The target is an ABC transporter ATPase from Bacteroidota.

Target sequence: MGMYGMNPSSRMWFYGLTQPLSEAQSEELVQLMDEFVSQWKAHGAQLAAAYQWINHQFLFIAVDEGQQQATGCSIDKSVHLLQEFGAKHSVDFFNRMLVHAQTGEGFSSYSTATLKAAIAEGLVDENTPVMHTTAATLGEIGSGLIPLKESWAARFLYH

Starting binder sequence: MSEEEREELLKELEEYFLKQMKEFQKQYFEEAKKGDLSAADYAEYYQRAQDEMLEEFLDLYDAIF

Structure prediction before any mutation:
Amino acid sequence: MGMYGMNPSSRMWFYGLTQPLSEAQSEELVQLMDEFVSQWKAHGAQLAAAYQWINHQFLFIAVDEGQQQATGCSIDKSVHLLQEFGAKHSVDFFNRMLVHAQTGEGFSSYSTATLKAAIAEGLVDENTPVMHTTAATLGEIGSGLIPLKESWAARFLYH
Amino acid sequence: MSEEEREELLKELEEYFLKQMKEFQKQYFEEAKKGDLSAADYAEYYQRAQDEMLEEFLDLYDAIF
């Protein structure tokens, strides 16, 4: 059960890694996320939640609050899960300053400085798809990718 | 400002904000270990705080560059 058919107003969080996980690490994460969303509750009631795990690298979590609203405590549990997994495997889900560009058959993840260098070298341009990392709802996420010129990082094309 | 100075400043700004985000994450996790999650202001606003830090970085970038 993925995000298909969820209300567009569903709240959404994006967590991206600098590099993909190994297959073993990815399987461990999927097991943890499957268990987490099946038990995820607010005010003692089950949340209508789903996740998507892409490229062994990108995690989308969504909650449809039509029947139950997520609370700070319930949101904290998802963050704690990712912090503990990250500490165990020496990876960081919480770098909000990464740009994940679709390049070739996969993705290249850039810091702001390396993005500017990649633009100058012609490796990415204004039309290069990047992960829509600042979407807050499923309705905002669209396909999950937006052109670089439409992202928060567009400023690096011109400055 | 020279191109070298601009590049160095951008790296310093990026490193500063990444450090702040990491320190906030660490404080949040330490508070969670105490078992008082319902009272922790960091917990209720964690995602919002990170987005505000990103926005602050971008505002400084726009002002400087």

All structures and binding outcomes described here are computed predictions, not measurements.

The first trial combines L18M, Y61E and F65Q, and scores below the starting design, its parent. In the parent, Leu18 on the first helix rests on target Met97, while Tyr61 on the second lies against target Arg155, Phe156 and His159. The terminal Phe65 only grazes that histidine. The variant cannot be placed reliably, so the lost tyrosine ring is just one plausible cause.

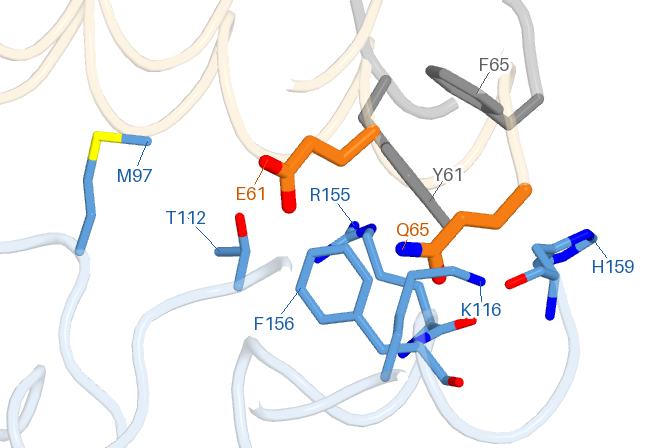
Y61E and F65Q overlaid on the parent's pose near target Arg155, Phe156 and His159, with old side chains gray, new ones orange and target residues blue. The close-ups each come from a single predicted structure, whose polar contacts are dashed; a bond that most other predictions lack is treated as absent in the text.

E14R with Q47K is predicted to be damaging. The parent's Glu14 hydrogen-bonds to both the side chain and backbone of target Thr112, and its Gln47 leans on target Trp13. No dependable pose emerges, but arginine is unlikely to replace a carboxylate as a hydrogen-bond acceptor.

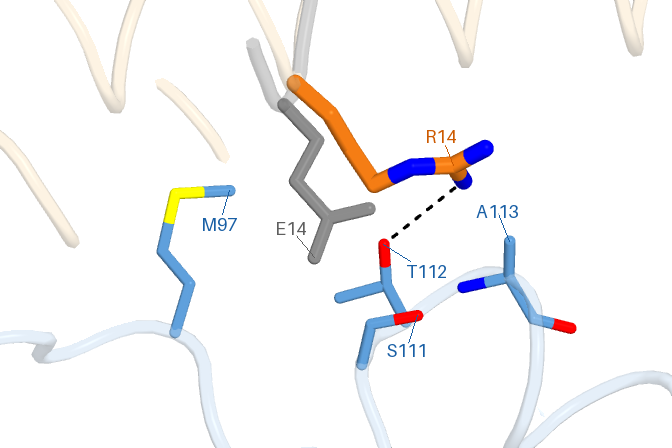
E14R beside target Met97, Ser111, Thr112 and Ala113.

Y28F, Y46T and F57H together also score below the parent. They remove the hydroxyl from a tyrosine that hydrogen-bonds to target Asp76, take a ring away from target Phe94, and make the side chain facing target Met97 and Thr112 more polar. Any of these could matter, and the variant's placement is too uncertain to say which.

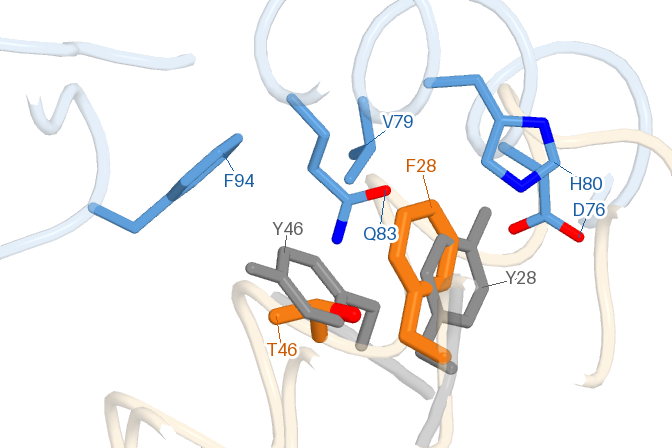
Y28F and Y46T overlaid on the parent's pose near target Asp76, Val79 and Phe94.

Q47N with D59K is predicted to be tolerated, scoring about level, and the parent stays. The shorter amide still reaches target Trp13, and binder position 59 has no lasting contact with either charge. Binder Tyr61 loses its hydrogen bond to the backbone of target His159 at no evident cost.

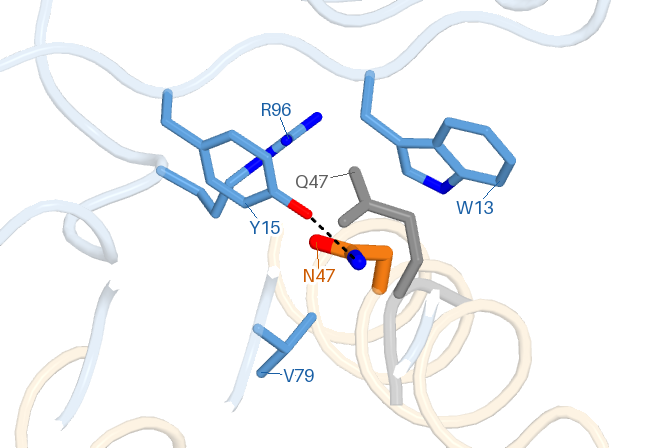
Q47N beside target Trp13 and Tyr15.

A40L and Q47H, both on the second helix, score above the parent and are carried forward. Leu40 reaches target Gln68, where alanine made no steady contact. His47 keeps the contact with target Trp13 and adds packing and a hydrogen bond to target Tyr15. A polar ring seems well suited to these aromatic neighbours, though either mutation could supply the gain.

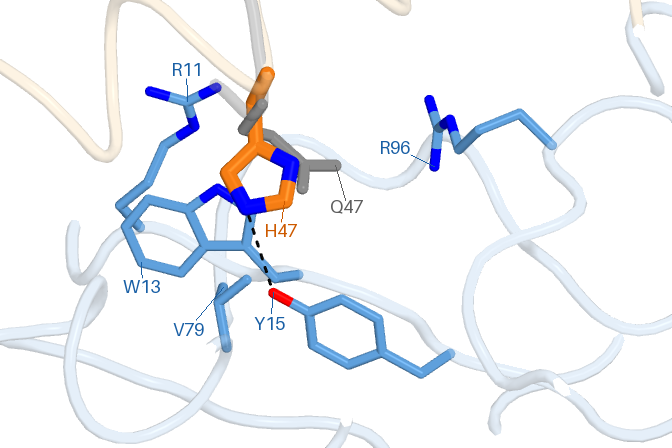
Q47H among target Trp13, Tyr15 and Arg96.

On this new parent, Y28R, Y46R and D51F are predicted to be damaging. Arg28 forms a salt bridge with target Asp76, but Arg46 abandons the tyrosine's packing on target Phe94. Phe51 lies against target Arg96 and Thr134 without the aspartate's salt bridge to that arginine. The new contacts apparently do not repay the old ones.

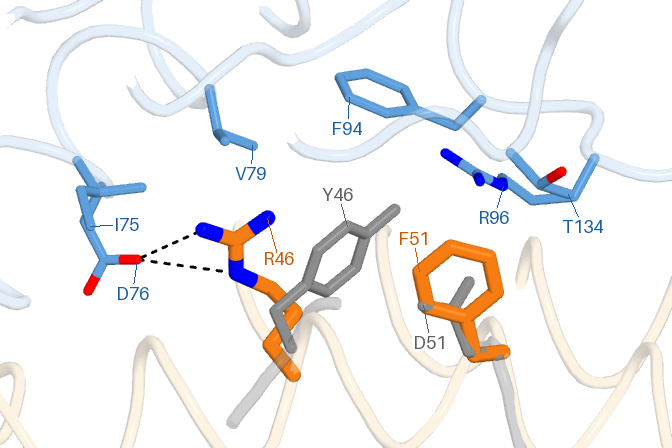
D51F and Y46R near target Phe94, Arg96 and Thr134.

The trial of E44D, L58T and Y61E scores far below the parent. Position 44 stays acidic, so the parent's like-charge approach to target Glu65 may persist. Binder Leu58 and Tyr61 had covered target Trp152, Arg155 and Phe156, a largely aromatic patch that smaller, polar side chains probably fit poorly. There is no trustworthy model of the variant complex to confirm this.

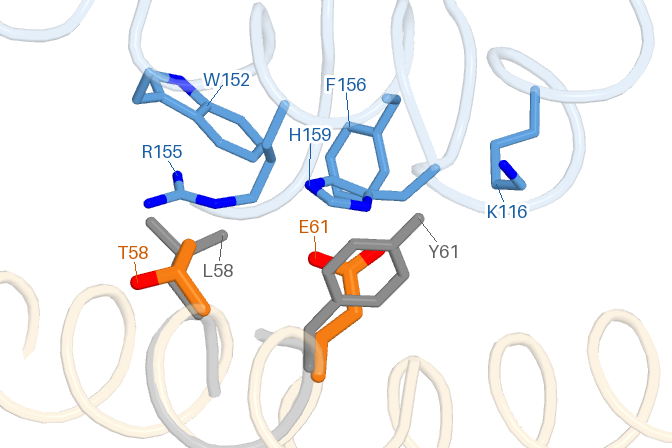
Y61E and L58T overlaid on the parent's pose near target Trp152, Arg155 and Phe156.

E14K, Q25S and L58F are predicted to be strongly damaging. Again a positive residue replaces the glutamate that hydrogen-bonds to target Thr112. Serine shortens the side chain resting on target Phe94, and phenylalanine adds bulk where leucine meets target Trp152 and Arg155. With the pose unresolved, the charge reversal is a suspect rather than an established cause.

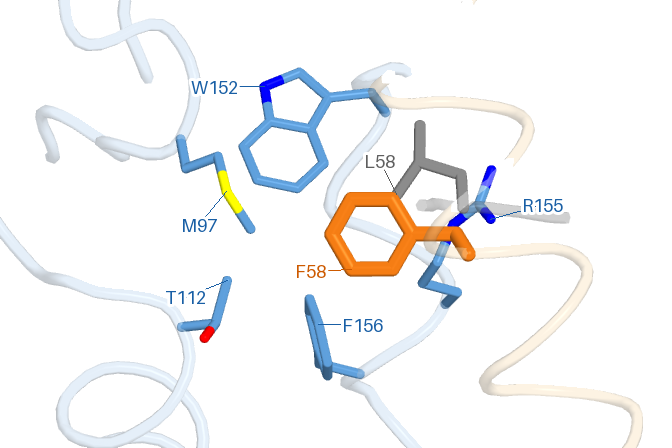
L58F beside target Trp152, Arg155 and Phe156.

Y28W, A39G and Y46F are predicted to be advantageous, and this variant becomes the parent. Where Tyr28 had come to only brush the surface, tryptophan packs on target Asp76, Val79 and His80. Phe46 keeps target Phe94 and adds Val79, while Gly39, in the loop between the helices, gives up only marginal contacts. Better aromatic coverage around target Val79 is a reasonable explanation.

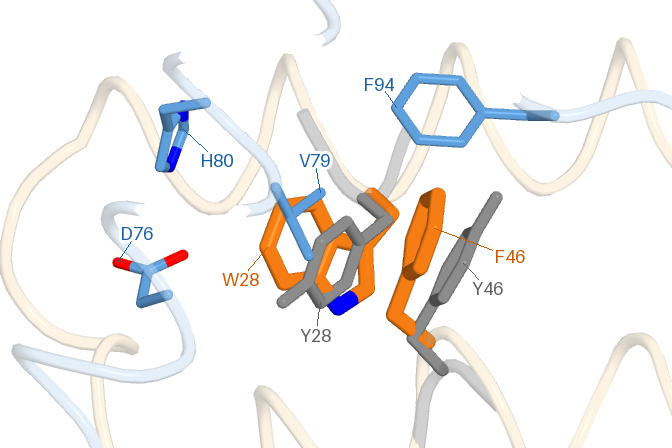
Y28W and Y46F with target Asp76, Val79, His80 and Phe94.

With F29M, A32V and D62E, the design scores far below the parent. Binder Phe29 had spanned target Val79, His80, Gln83 and Phe94, and methionine retains only Gln83. Val32 loses a faint contact with target His80, while Glu62 preserves the salt bridge to target Arg155. The missing ring at position 29 looks like the main cost.

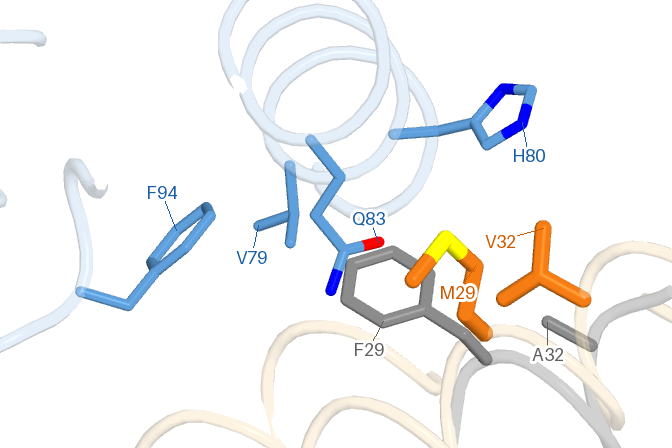
F29M and A32V near target Val79, His80, Gln83 and Phe94.

F29G paired with L54I is predicted to be severely damaging. Glycine leaves the same patch almost bare, and binder Lys22 loses its salt bridge to target Asp92. Ile54 actually broadens its contacts, adding target Arg96 and Met97 to Trp152. This again points toward position 29, where glycine may also weaken the helix.

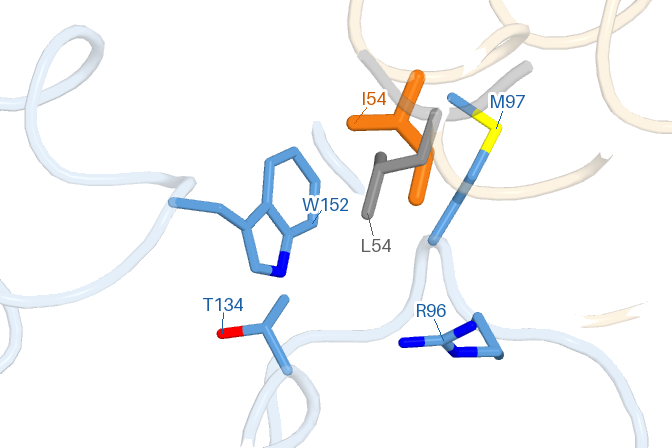
L54I among target Arg96, Met97 and Trp152.

E7M and A43F score above the parent, and both are kept. On the first helix, Met7 settles against target Ala113 and Lys116, where glutamate had no stable partner. On the second, Phe43 retains alanine's contacts with target Ile75 and Asp76 and extends to Trp13 and Val79. Both plausibly bury more nonpolar surface. Hydrogen bonds also appear from the binder's Gly39 backbone to target Asp76, and from binder His47 to target Arg96.

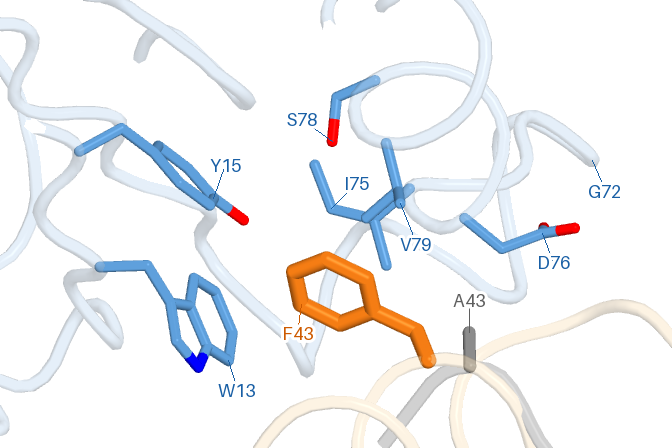
A43F among target Trp13, Ile75, Asp76 and Val79.

The combination of L18I, F29E and H47N is predicted to be damaging. Ile18 still meets target Met97, but Glu29 trades broad aromatic packing for a hydrogen bond to target Gln83 and a place beside the like-charged target Asp76. Asn47 loses target Trp13, Tyr15 and Arg96. The whole binder shifts, so these changes need not be purely local effects.

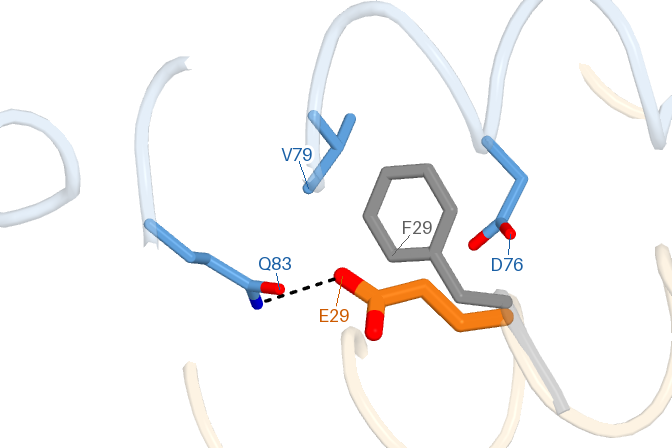
F29E near target Asp76, Val79 and Gln83, with the parent overlaid on the new pose.

H47N with Q50L scores far below the parent. Here asparagine keeps histidine's packing partners and hydrogen bonds, and Leu50 adds target Phe94 to the existing contact with target Arg96. Elsewhere, binder Glu14 and Gln25 lose hydrogen bonds to the target backbone at Ala113 and Phe94. The contacts at the mutated positions do not explain so large a drop.

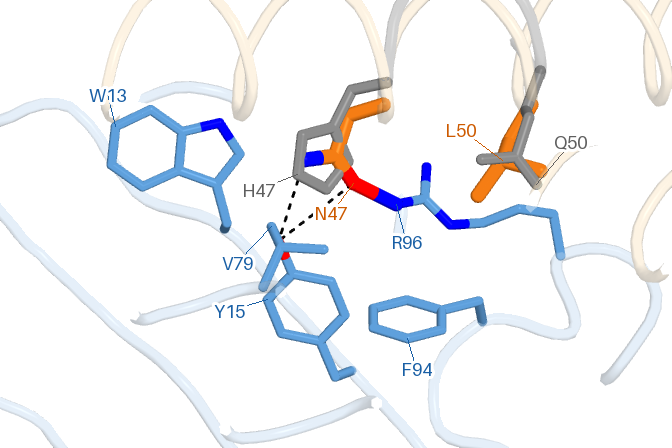
H47N and Q50L with target Trp13, Tyr15, Phe94 and Arg96.

K11L and H47V together score below the parent. Leu11 touches target Ala113 just as lysine did. Val47 holds on to target Trp13 but loses Tyr15 and Arg96, to which its side chain cannot hydrogen-bond, making it the likelier source of the decline.

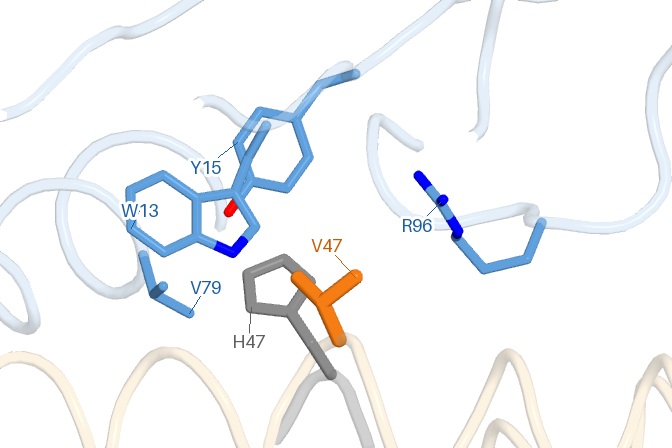
H47V beside target Trp13, Tyr15 and Arg96.

When K11L is paired with F65R instead, the change is predicted to be tolerated, and the parent is retained. Arg65 turns a glancing contact at the binder's end into packing on target Arg155 and His159, with a hydrogen bond to the former's backbone, yet there is no net gain. The result also supports blaming H47V in the preceding trial, unless Arg65 masks a cost of Leu11.

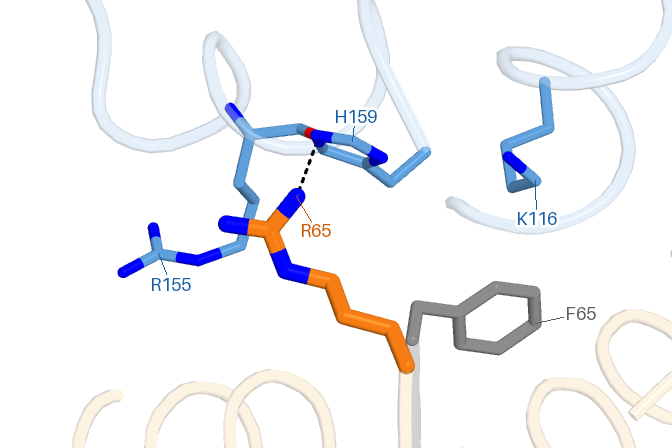
F65R near target Lys116, Arg155 and His159.

F17L with H47L is predicted to be highly damaging. Leu17 still rests on target Met97, whereas Leu47, like valine, keeps only target Trp13. Binder Trp28 also comes away from target Val79 and His80. Losing histidine's polar contacts probably contributes, although the smaller side chain at position 17 may share the blame.

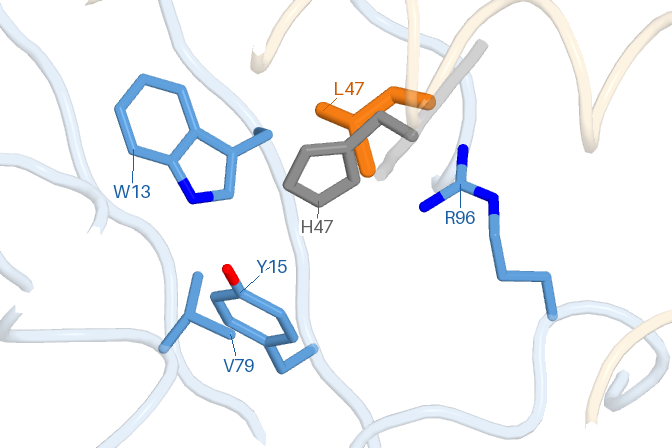
H47L beside target Trp13, Tyr15 and Arg96.

D41A and Y42A, near the start of the second helix, score above the parent and are adopted. Neither position contacts the target steadily before or after, so the interface offers no explanation. Alanine favors helices and might stabilize this segment, but that is conjecture.

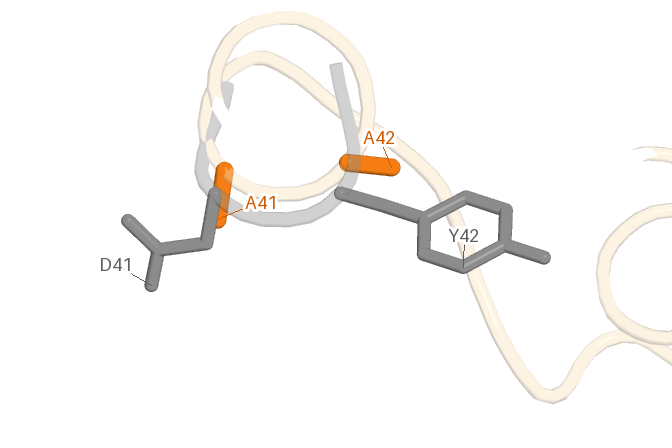
Y42A and D41A, with no target residue near enough to be drawn.

L10I, G39K and Y61L score far below that parent. Ile10 exchanges leucine's contacts with target Thr112, Ala113 and Lys116 for Phe156. Lys39 lies against target Ser74 and Asp76 but lacks glycine's backbone hydrogen bond to the aspartate. Leu61 still meets target Arg155 and Phe156, yet loses tyrosine's hydrogen bonds to target Lys116 and the His159 backbone. Each mutation gives something up, and their shares cannot be separated.

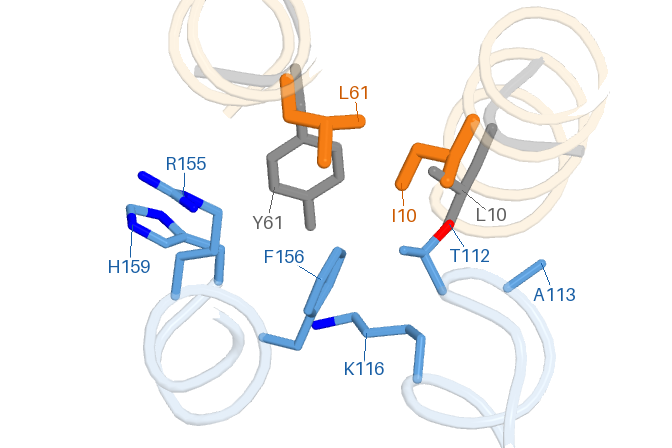
Y61L and L10I near target Thr112, Lys116, Arg155, Phe156 and His159.

The best design overall carries E7M, Y28W, A39G, A40L, D41A, Y42A, A43F, Y46F and Q47H. It scores far above the start, and its interface is predicted with confidence.

Final binder sequence: MSEEERMELLKELEEYFLKQMKEFQKQWFEEAKKGDLSGLAAFEYFHRAQDEMLEEFLDLYDAIF

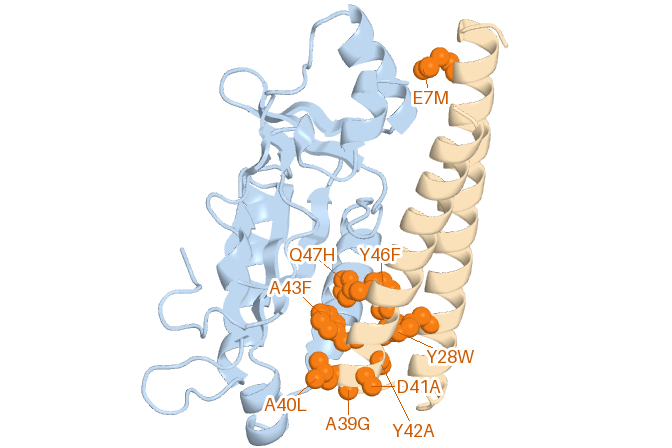
The final complex, with the target pale blue, the binder pale orange and side chains that differ from the start as orange spheres.

For this target, the predictions favor aromatic coverage of the surface around its Val79, His80 and Phe94, supplied by binder Trp28, Phe29, Phe43 and Phe46. Next to that cluster they favor histidine at binder position 47, packing on target Trp13 and hydrogen-bonding to Tyr15 and Arg96. Nonpolar binder residues at 17, 18, 21 and 57 surround target Met97, while binder Leu54, Leu58 and Tyr61 cover the region of target Trp152, Arg155 and Phe156. Binder Met7, Leu10 and Leu40 extend the packing toward either end. The favored designs also keep binder Glu14 against target Thr112, and salt bridges from binder Lys22, Asp51 and Asp62 to target Asp92, Arg96 and Arg155, respectively.

The predictions disfavor a positive charge at binder position 14, loss of the ring at 29, 46 or 61, and an aliphatic residue at 47. Because the mutations came in groups, these preferences are inferred from recurring patterns rather than from single substitutions.